User: The target is a thioredoxin family protein from a Thermoprotei archaeon: MVKIIEIIGSEPPCPKCRATYKIVEEVVKDLGINVRVEKRSATSREVISKYGIVITPAIAIDGVLKIIGRVPTKKEVLDLLSSN

The starting binder is a nanobody: DVQLVESGGGSVQAGGSLRLSCAASGRTSSIVNVAWFRQAPGKEREFVVAILRSSGYTSYADSVKGRFTISVDNAKDTVYLQMNSLKPEDTAVYYCAAIANTDRPGYVEQYWGLGTQVTVSS

This is the structural model for those sequences.
């Protein structure tokens, strides 16, 4: 069961980052699952110390980086949140 | 999978130089970027430098700019960190990390080495 999804974006959010936030929020709502959705800045100390320099938007599941530099499809987000 | 092995750590006096190596093996063609991190005792791990393989773009932490240089030898699948003008505050375990594409299209994974100790005495 997925406990946290981190969405790593630019600050201010670029169009791809905003699209990613929306897709993730929609899938979480549709699944009705109890997962923490965290929006993180790619330049924050927390992100840089964990993942280094990543191309935004990026997604990490339970602290594990999964996608960088592209907007995921709704199906991909659904699969990531439904795995395990 | 990707395996990363750091080497080149050691002890030097302040003002000295060291060259760290990060040798990659396994699915090395899948590597997207390589980064160096460091962690001093009692401190959080901090970013040092990264290089993107596709463009050669580099980004350095402010604390090391002008003193550290990252480079790549693609023939040997090895990344280097040249550390000059070393200071006692550079003392840390240095880790190599790589972000690589997986067999699942569009997905990545991050790999870490075990680290190499750098000690800079005054």
């Amino acid at each position: 069961m997925v406990k946290i999804i981190e969405i790593i974006g630019s600050e201010p959010p670029c169009p791809k980052c905003r699209a990613t936030y929306k897709i993730v929020e929609e899938v979480v709502k549709d699944l009705g699952i109890n997962v923490r959705v965290e929006k993180r800045s790619a330049t924050s100390r927390e992100v840089i110390s964990k993942y280094g320099i990543v191309i935004t938007p990026a997604i990490a599941i339970d602290g594990v980086l999964k996608i960088i530099g592209r907007v995921p499809t709704k199906k991909e987000v659904l699969d990531l949140l439904s795995s395990n | 999978d990707v395996q990363l092995v750091e080497s080149g750590g050691g002890s030097v006096q302040a003002g000295g130089s060291l060259r760290l190596s990060c040798a990659a093996s396994g699915r090395t063609s899948s590597i997207v970027n390589v980064a160096w991190f460091r962690q001093a005792p009692g401190k959080e791990r901090e970013f040092v430098v990264a290089i993107l393989r596709s463009s050669g773009y580099t980004s350095y932490a402010d604390s090391v700019k002008g003193r550290f240089t990252i480079s790549v030898d693609n023939a040997k699948d090895t990344v280097y960190l040249q550390m000059n003008s070393l200071k006692p505050e550079d003392t840390a375990v240095y880790y190599c990390a790589a972000i690589a594409n997986t067999d699942r299209p569009g997905y990545v994974e991050q790999y870490w080495g075990l680290g190499t100790q750098v000690t800079v005495s005054s």

Where does it sit?

Reply: It covers the target's Ile48–Ile55 helix and loop, the Leu65–Ile68 strand, Arg70, and a helix bearing Glu76, Asp79 and Leu80. All structures and binding outcomes here are computed, not measured. Numbering is sequential along each chain, without an antibody scheme.

User: In the binder, CDR1 Asn33 hydrogen-bonds to the target's Ile53 backbone, while Val34 and CDR3 Asn101 make no lasting contact. What does p.Asn33Ser + p.Val34Met + p.Asn101Leu do to binding?

Reply: It strengthens predicted binding, and this variant becomes the reference, the design to build on and compare against. Ser33 only grazes target Ile53, and Met34 and Leu101 stay unengaged, so contacts don't explain the gain.

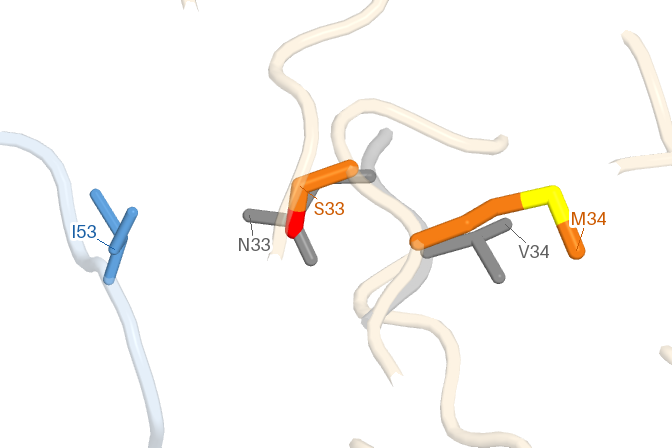
Binder p.Asn33Ser + p.Val34Met with target Ile53, showing old side chains in gray, new ones in orange and target residues in blue. Throughout, dashed lines are the polar contacts of just the one model drawn; the description keeps to bonds found in a majority of the models.

User: CDR2 Ser59 rests on target Ile53. In CDR3, Arg104 forms a salt bridge with target Asp79, and Tyr107 lies against target Lys66, Ile67, Glu76 and Leu80. Assess whether p.Ser59Leu + p.Arg104Lys + p.Tyr107Gln damages binding.

Reply: It does; predicted binding suffers badly, and no reliable placement emerges. Losing the aromatic ring over a largely hydrophobic patch may contribute.

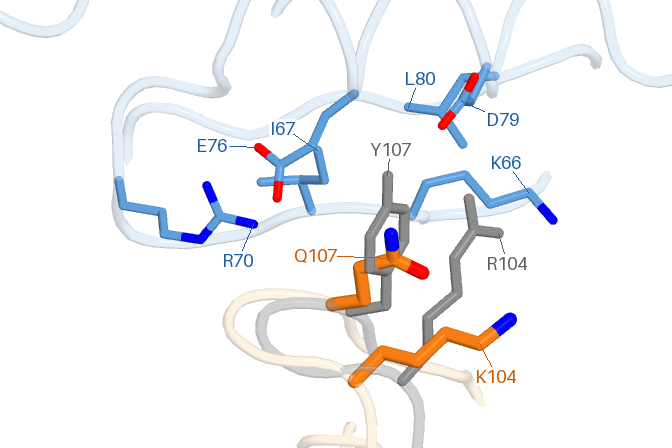
Binder p.Tyr107Gln + p.Arg104Lys with target Lys66, Ile67, Asp79 and Leu80.

User: CDR2 Tyr57 contacts target Ile53, and Arg104 has its salt bridge. CDR3 Val108 nestles along target Leu65–Ile68, hydrogen-bonding backbone to backbone with Lys66. Is it true that p.Tyr57His + p.Arg104Trp + p.Val108Tyr would impair recognition?

Reply: True, modelled recognition is severely impaired, leaving the new contacts uncertain. Tryptophan cannot form the salt bridge, and tyrosine may crowd the target strand.

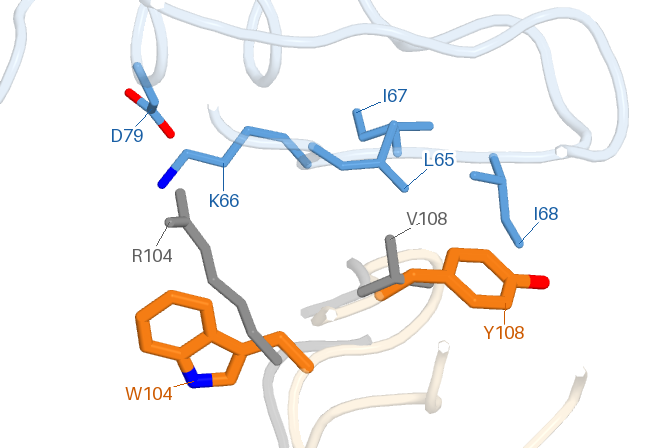
Binder p.Val108Tyr + p.Arg104Trp overlaid on the reference pose, with target Leu65–Ile68 and Asp79.

User: The backbone of CDR3 Gly106 hydrogen-bonds to target Arg70, near Val108's strand contact. What does p.Gly106Tyr + p.Val108Glu do to the strength of the complex?

Reply: It greatly weakens the predicted complex, which has no dependable arrangement. Glutamate probably pays a penalty for bringing charge among the strand's hydrophobic side chains.

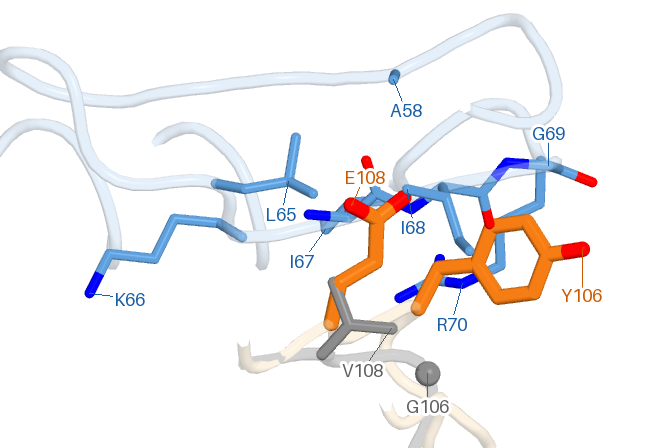
Binder p.Val108Glu + p.Gly106Tyr overlaid on the reference pose, with target Leu65–Arg70.

User: Ser33 brushes target Ile53, Arg104 pairs with target Asp79, and Tyr107 covers the target's Ile67 and Leu80 patch. What does p.Ser33Thr + p.Arg104Ala + p.Tyr107Trp do to binding?

Reply: It sharply weakens predicted binding, and the interface is unresolved. Alanine gives up the charge pair, and tryptophan, although aromatic, may not fit tyrosine's space.

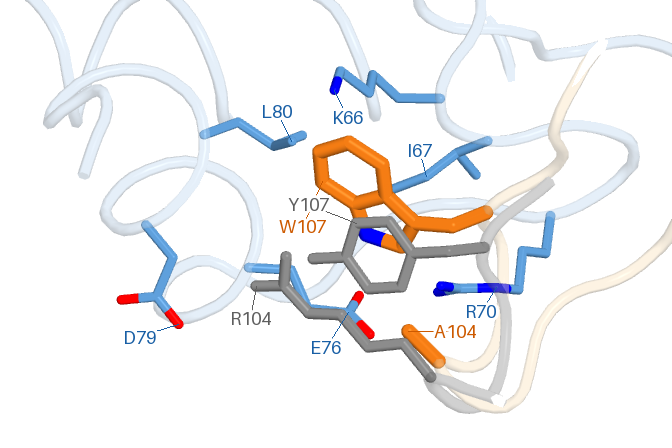
Binder p.Tyr107Trp + p.Arg104Ala overlaid on the reference pose, with target Lys66, Ile67, Asp79 and Leu80.

User: Gly106 bonds to target Arg70, while CDR3 Glu109 has no consistent partner. Does p.Gly106Thr + p.Glu109Lys damage binding?

Reply: It doesn't; predicted binding improves, making this the reference. Thr106 keeps the Arg70 bond, which uses the binder's backbone, and Lys109 lightly touches target Leu65. These small contact changes don't reveal which mutation helps.

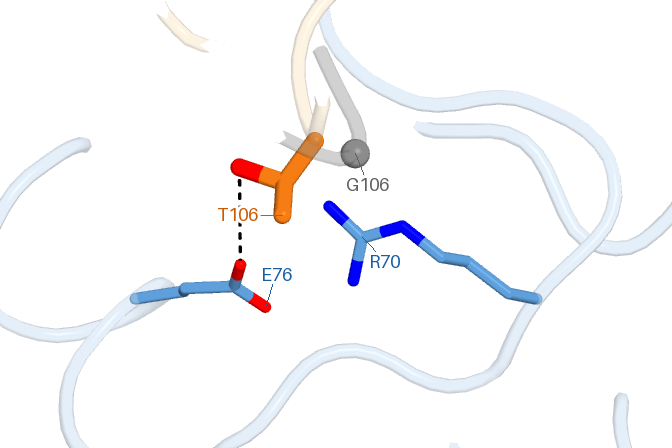
Binder p.Gly106Thr with target Arg70 and Glu76.

User: CDR2 Leu52 skims target Ile55, Ser59 meets target Ile53, and Thr106 bonds to target Arg70. Would p.Leu52Lys + p.Ser59Asp + p.Thr106Arg impair recognition?

Reply: Yes, computed recognition is far poorer, with no trustworthy binding geometry. Two new charges near the target's isoleucines may be costly to strip of water, and Arg106 could repel target Arg70.

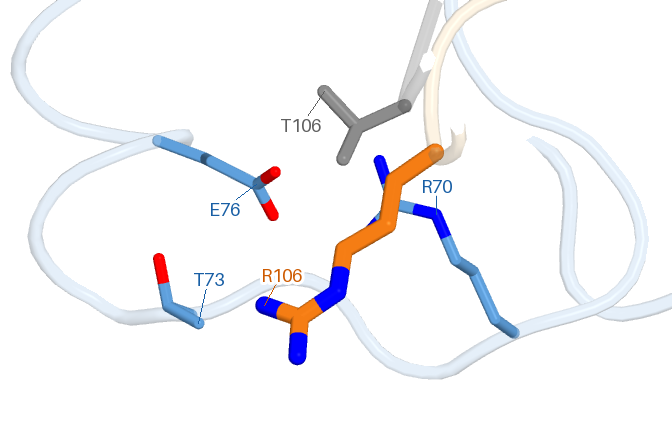
Binder p.Thr106Arg overlaid on the reference pose, with target Arg70, Thr73 and Glu76.

User: Tyr57 now just grazes target Ile53, Ser59 rests against it, and Val108 holds the target strand. What does p.Tyr57Phe + p.Ser59Glu + p.Val108Ile do to the complex's strength?

Reply: It lowers the expected strength greatly, and the binder's position is unclear. Two mutations are conservative, but even one extra carbon at 108 might disturb the backbone pairing. Glutamate beside target Ile53 is another suspect.

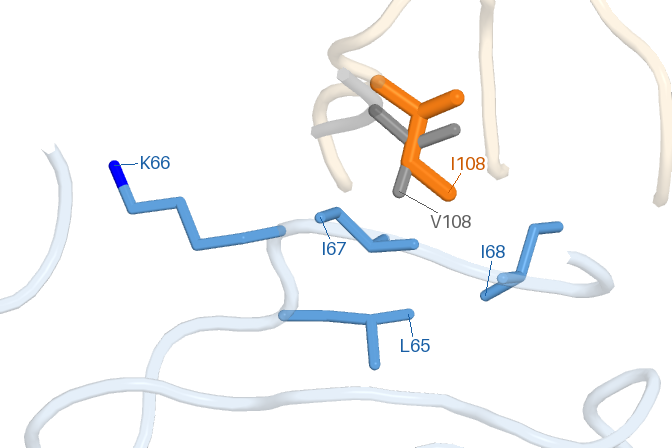
Binder p.Val108Ile overlaid on the reference pose, with target Leu65–Ile68.

User: Leu101 lacks a stable contact, Thr106 bonds to target Arg70, and Lys109 skims target Leu65. How does p.Leu101Phe + p.Thr106Gly + p.Lys109Ser affect binding?

Reply: It strengthens predicted binding and becomes the reference. Contacts at all three positions are unchanged. Elsewhere, binder Leu52 and Tyr57 settle against target Ile53, while framework Phe47 loses that contact. The benefit may therefore be indirect, through repacking around Ile53.

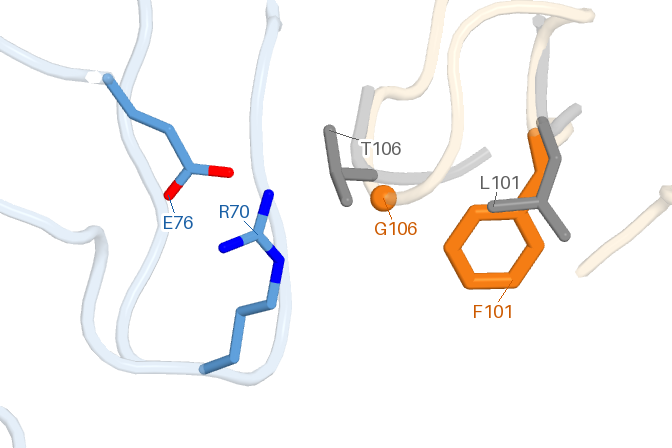
Binder p.Thr106Gly + p.Leu101Phe with target Arg70 and Glu76.

User: Tyr57 presses on target Ile53, and CDR3 Ile99 on target Leu65. Assess whether p.Tyr57Phe + p.Ile99Pro damages binding.

Reply: It does; modelled binding suffers heavily, without a convincing docked structure. Proline may distort the base of CDR3, though the lost tyrosine hydroxyl could also matter.

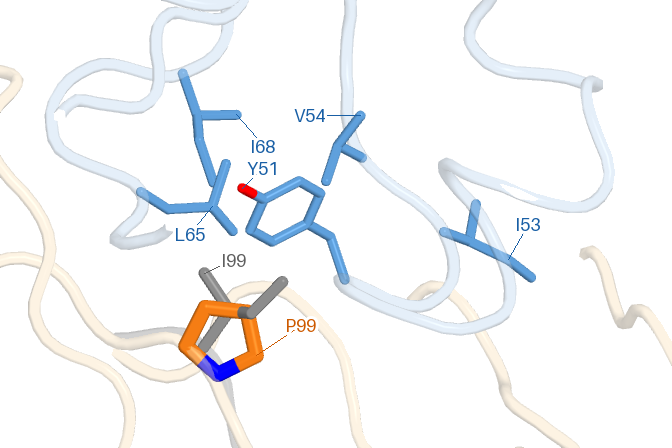
Binder p.Ile99Pro with target Tyr51, Ile53, Val54, Leu65 and Ile68.

User: Tyr57 meets target Ile53, Gly106 bonds to target Arg70, and Ser109 brushes target Leu65. The variant p.Tyr57Leu + p.Gly106Leu + p.Ser109Ile would impair recognition: true?

Reply: True, predicted recognition falls steeply, and contacts cannot be assigned. Position 106 accepts threonine, so glycine isn't essential, but leucine may be too large there or a poor substitute for the ring at 57.

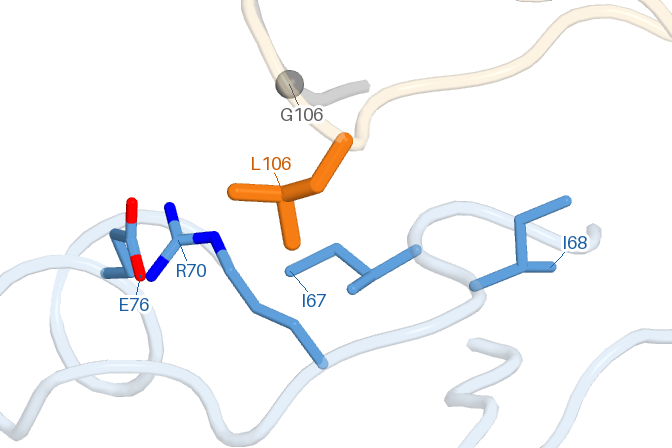
Binder p.Gly106Leu with target Ile67, Ile68, Arg70 and Glu76.

User: CDR2 Ala50 and Tyr57 both lie against target Ile53. What does p.Ala50Arg + p.Tyr57Arg do to the strength of the complex?

Reply: It weakens the computed complex drastically, leaving no well-defined orientation. Two long, charged side chains probably cannot fit snugly around a hydrophobic isoleucine.

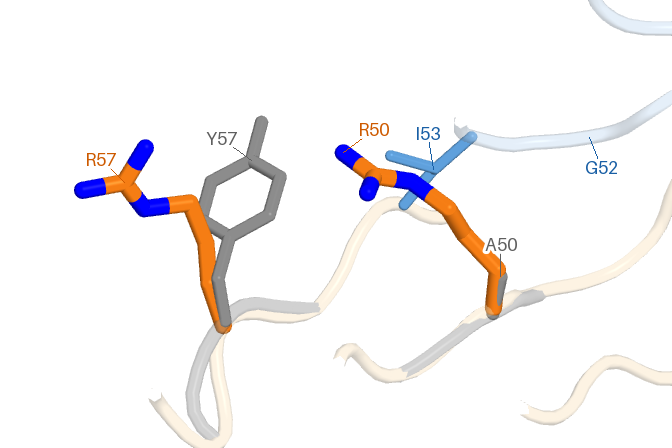
Binder p.Ala50Arg + p.Tyr57Arg overlaid on the reference pose, with target Gly52 and Ile53.

User: Tyr57 contacts target Ile53, Ile99 target Leu65, and Tyr107 target Lys66, Ile67 and Leu80. What does p.Tyr57Ser + p.Ile99Phe + p.Tyr107Leu do to binding?

Reply: Predicted binding becomes much weaker, with the placement in doubt. Positions 99 and 107 remain hydrophobic, so shape may matter too, although shrinking Tyr57 could account for the loss.

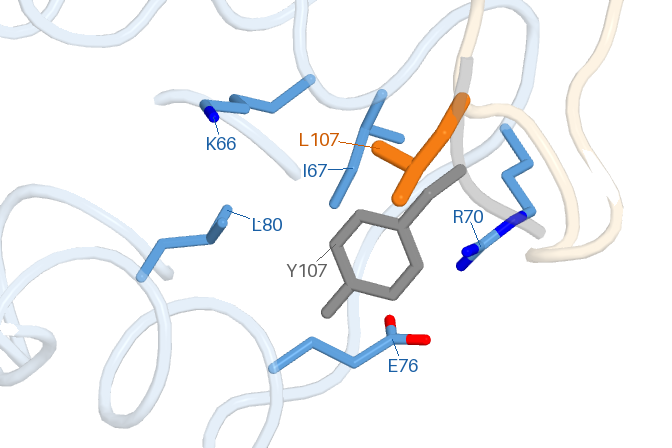
Binder p.Tyr107Leu with target Lys66, Ile67 and Leu80.

User: Val108 pairs with the target strand, and CDR3 Gln110 lightly touches target Lys50 and Tyr51. Does p.Val108Leu + p.Gln110Thr damage binding?

Reply: It does; expected binding suffers greatly, and no clear interface emerges. Compact, beta-branched valine favors an extended backbone and may suit strand pairing better than leucine, but the threonine's effect cannot be separated out.

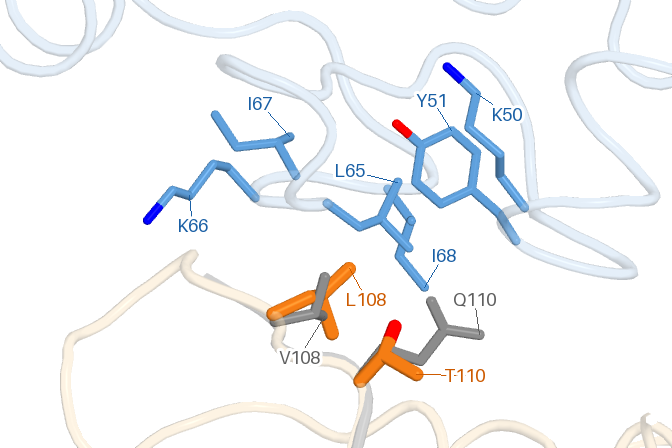
Binder p.Val108Leu + p.Gln110Thr overlaid on the reference pose, with target Lys50, Tyr51 and Leu65–Ile68.

User: Ser33 grazes target Ile53, and Tyr107 spans target Lys66, Ile67 and Leu80. Is it true that p.Ser33Ile + p.Tyr107Ile would impair recognition?

Reply: True, modelled recognition is far worse, and the geometry is unreliable. Isoleucine may be too bulky at 33, or too short at 107 to reach from strand to helix.

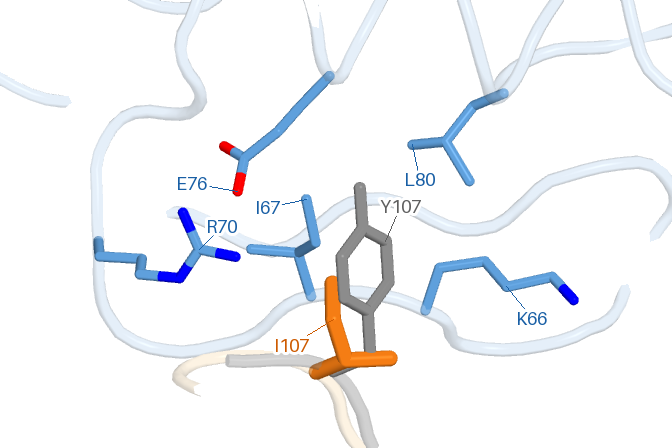
Binder p.Tyr107Ile overlaid on the reference pose, with target Lys66, Ile67 and Leu80.

User: Tyr57, Ile99 and Tyr107 cover the target's Ile53, Leu65 and Ile67/Leu80 patch, respectively. How does p.Tyr57Phe + p.Ile99Thr + p.Tyr107Asn affect the complex's strength?

Reply: It severely weakens the predicted complex, with no credible fit. Smaller, polar residues at 99 and 107 probably give up hydrophobic packing.

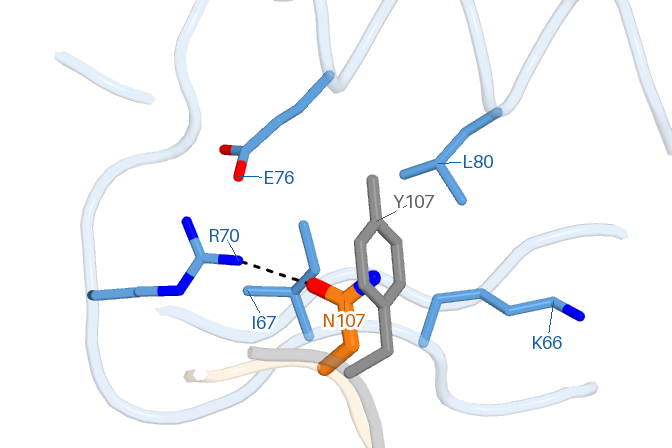
Binder p.Tyr107Asn with target Lys66, Ile67 and Leu80.

User: Which design is best overall?

Reply: The current reference, predicted to bind far better than the start. It carries p.Asn33Ser + p.Val34Met + p.Asn101Phe + p.Glu109Ser: DVQLVESGGGSVQAGGSLRLSCAASGRTSSIVSMAWFRQAPGKEREFVVAILRSSGYTSYADSVKGRFTISVDNAKDTVYLQMNSLKPEDTAVYYCAAIAFTDRPGYVSQYWGLGTQVTVSS

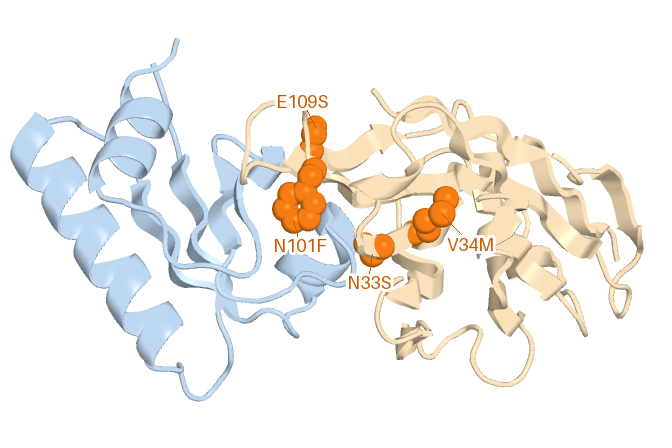
The whole final complex, with the target pale blue, the binder pale orange and side chains differing from the start as orange spheres.

User: What does this target want from a binder?

Reply: The predictions favor closely fitted hydrophobic contacts backed by main-chain hydrogen bonds. In CDR3, that means Ile99 on target Leu65, glycine or threonine at 106 bonding to target Arg70, Tyr107's ring across target Lys66, Ile67 and Leu80, and compact Val108 paired with target Lys66.

They also favor uncharged Ala50, Leu52, Tyr57 and Ser59 around target Ile53. Binder Val32 covers target Ile68, and framework Phe37 and Phe47 cover the target's Ile48–Gly52 stretch.

Because mutations come in groups, individual preferences remain inferences. Predicted gains come from changing side chains at or beyond the interface's edge. The predictions argue against charges near target Ile53, bulky residues at binder position 106, and replacing binder Tyr57, Ile99, Tyr107 or Val108, even with similar side chains.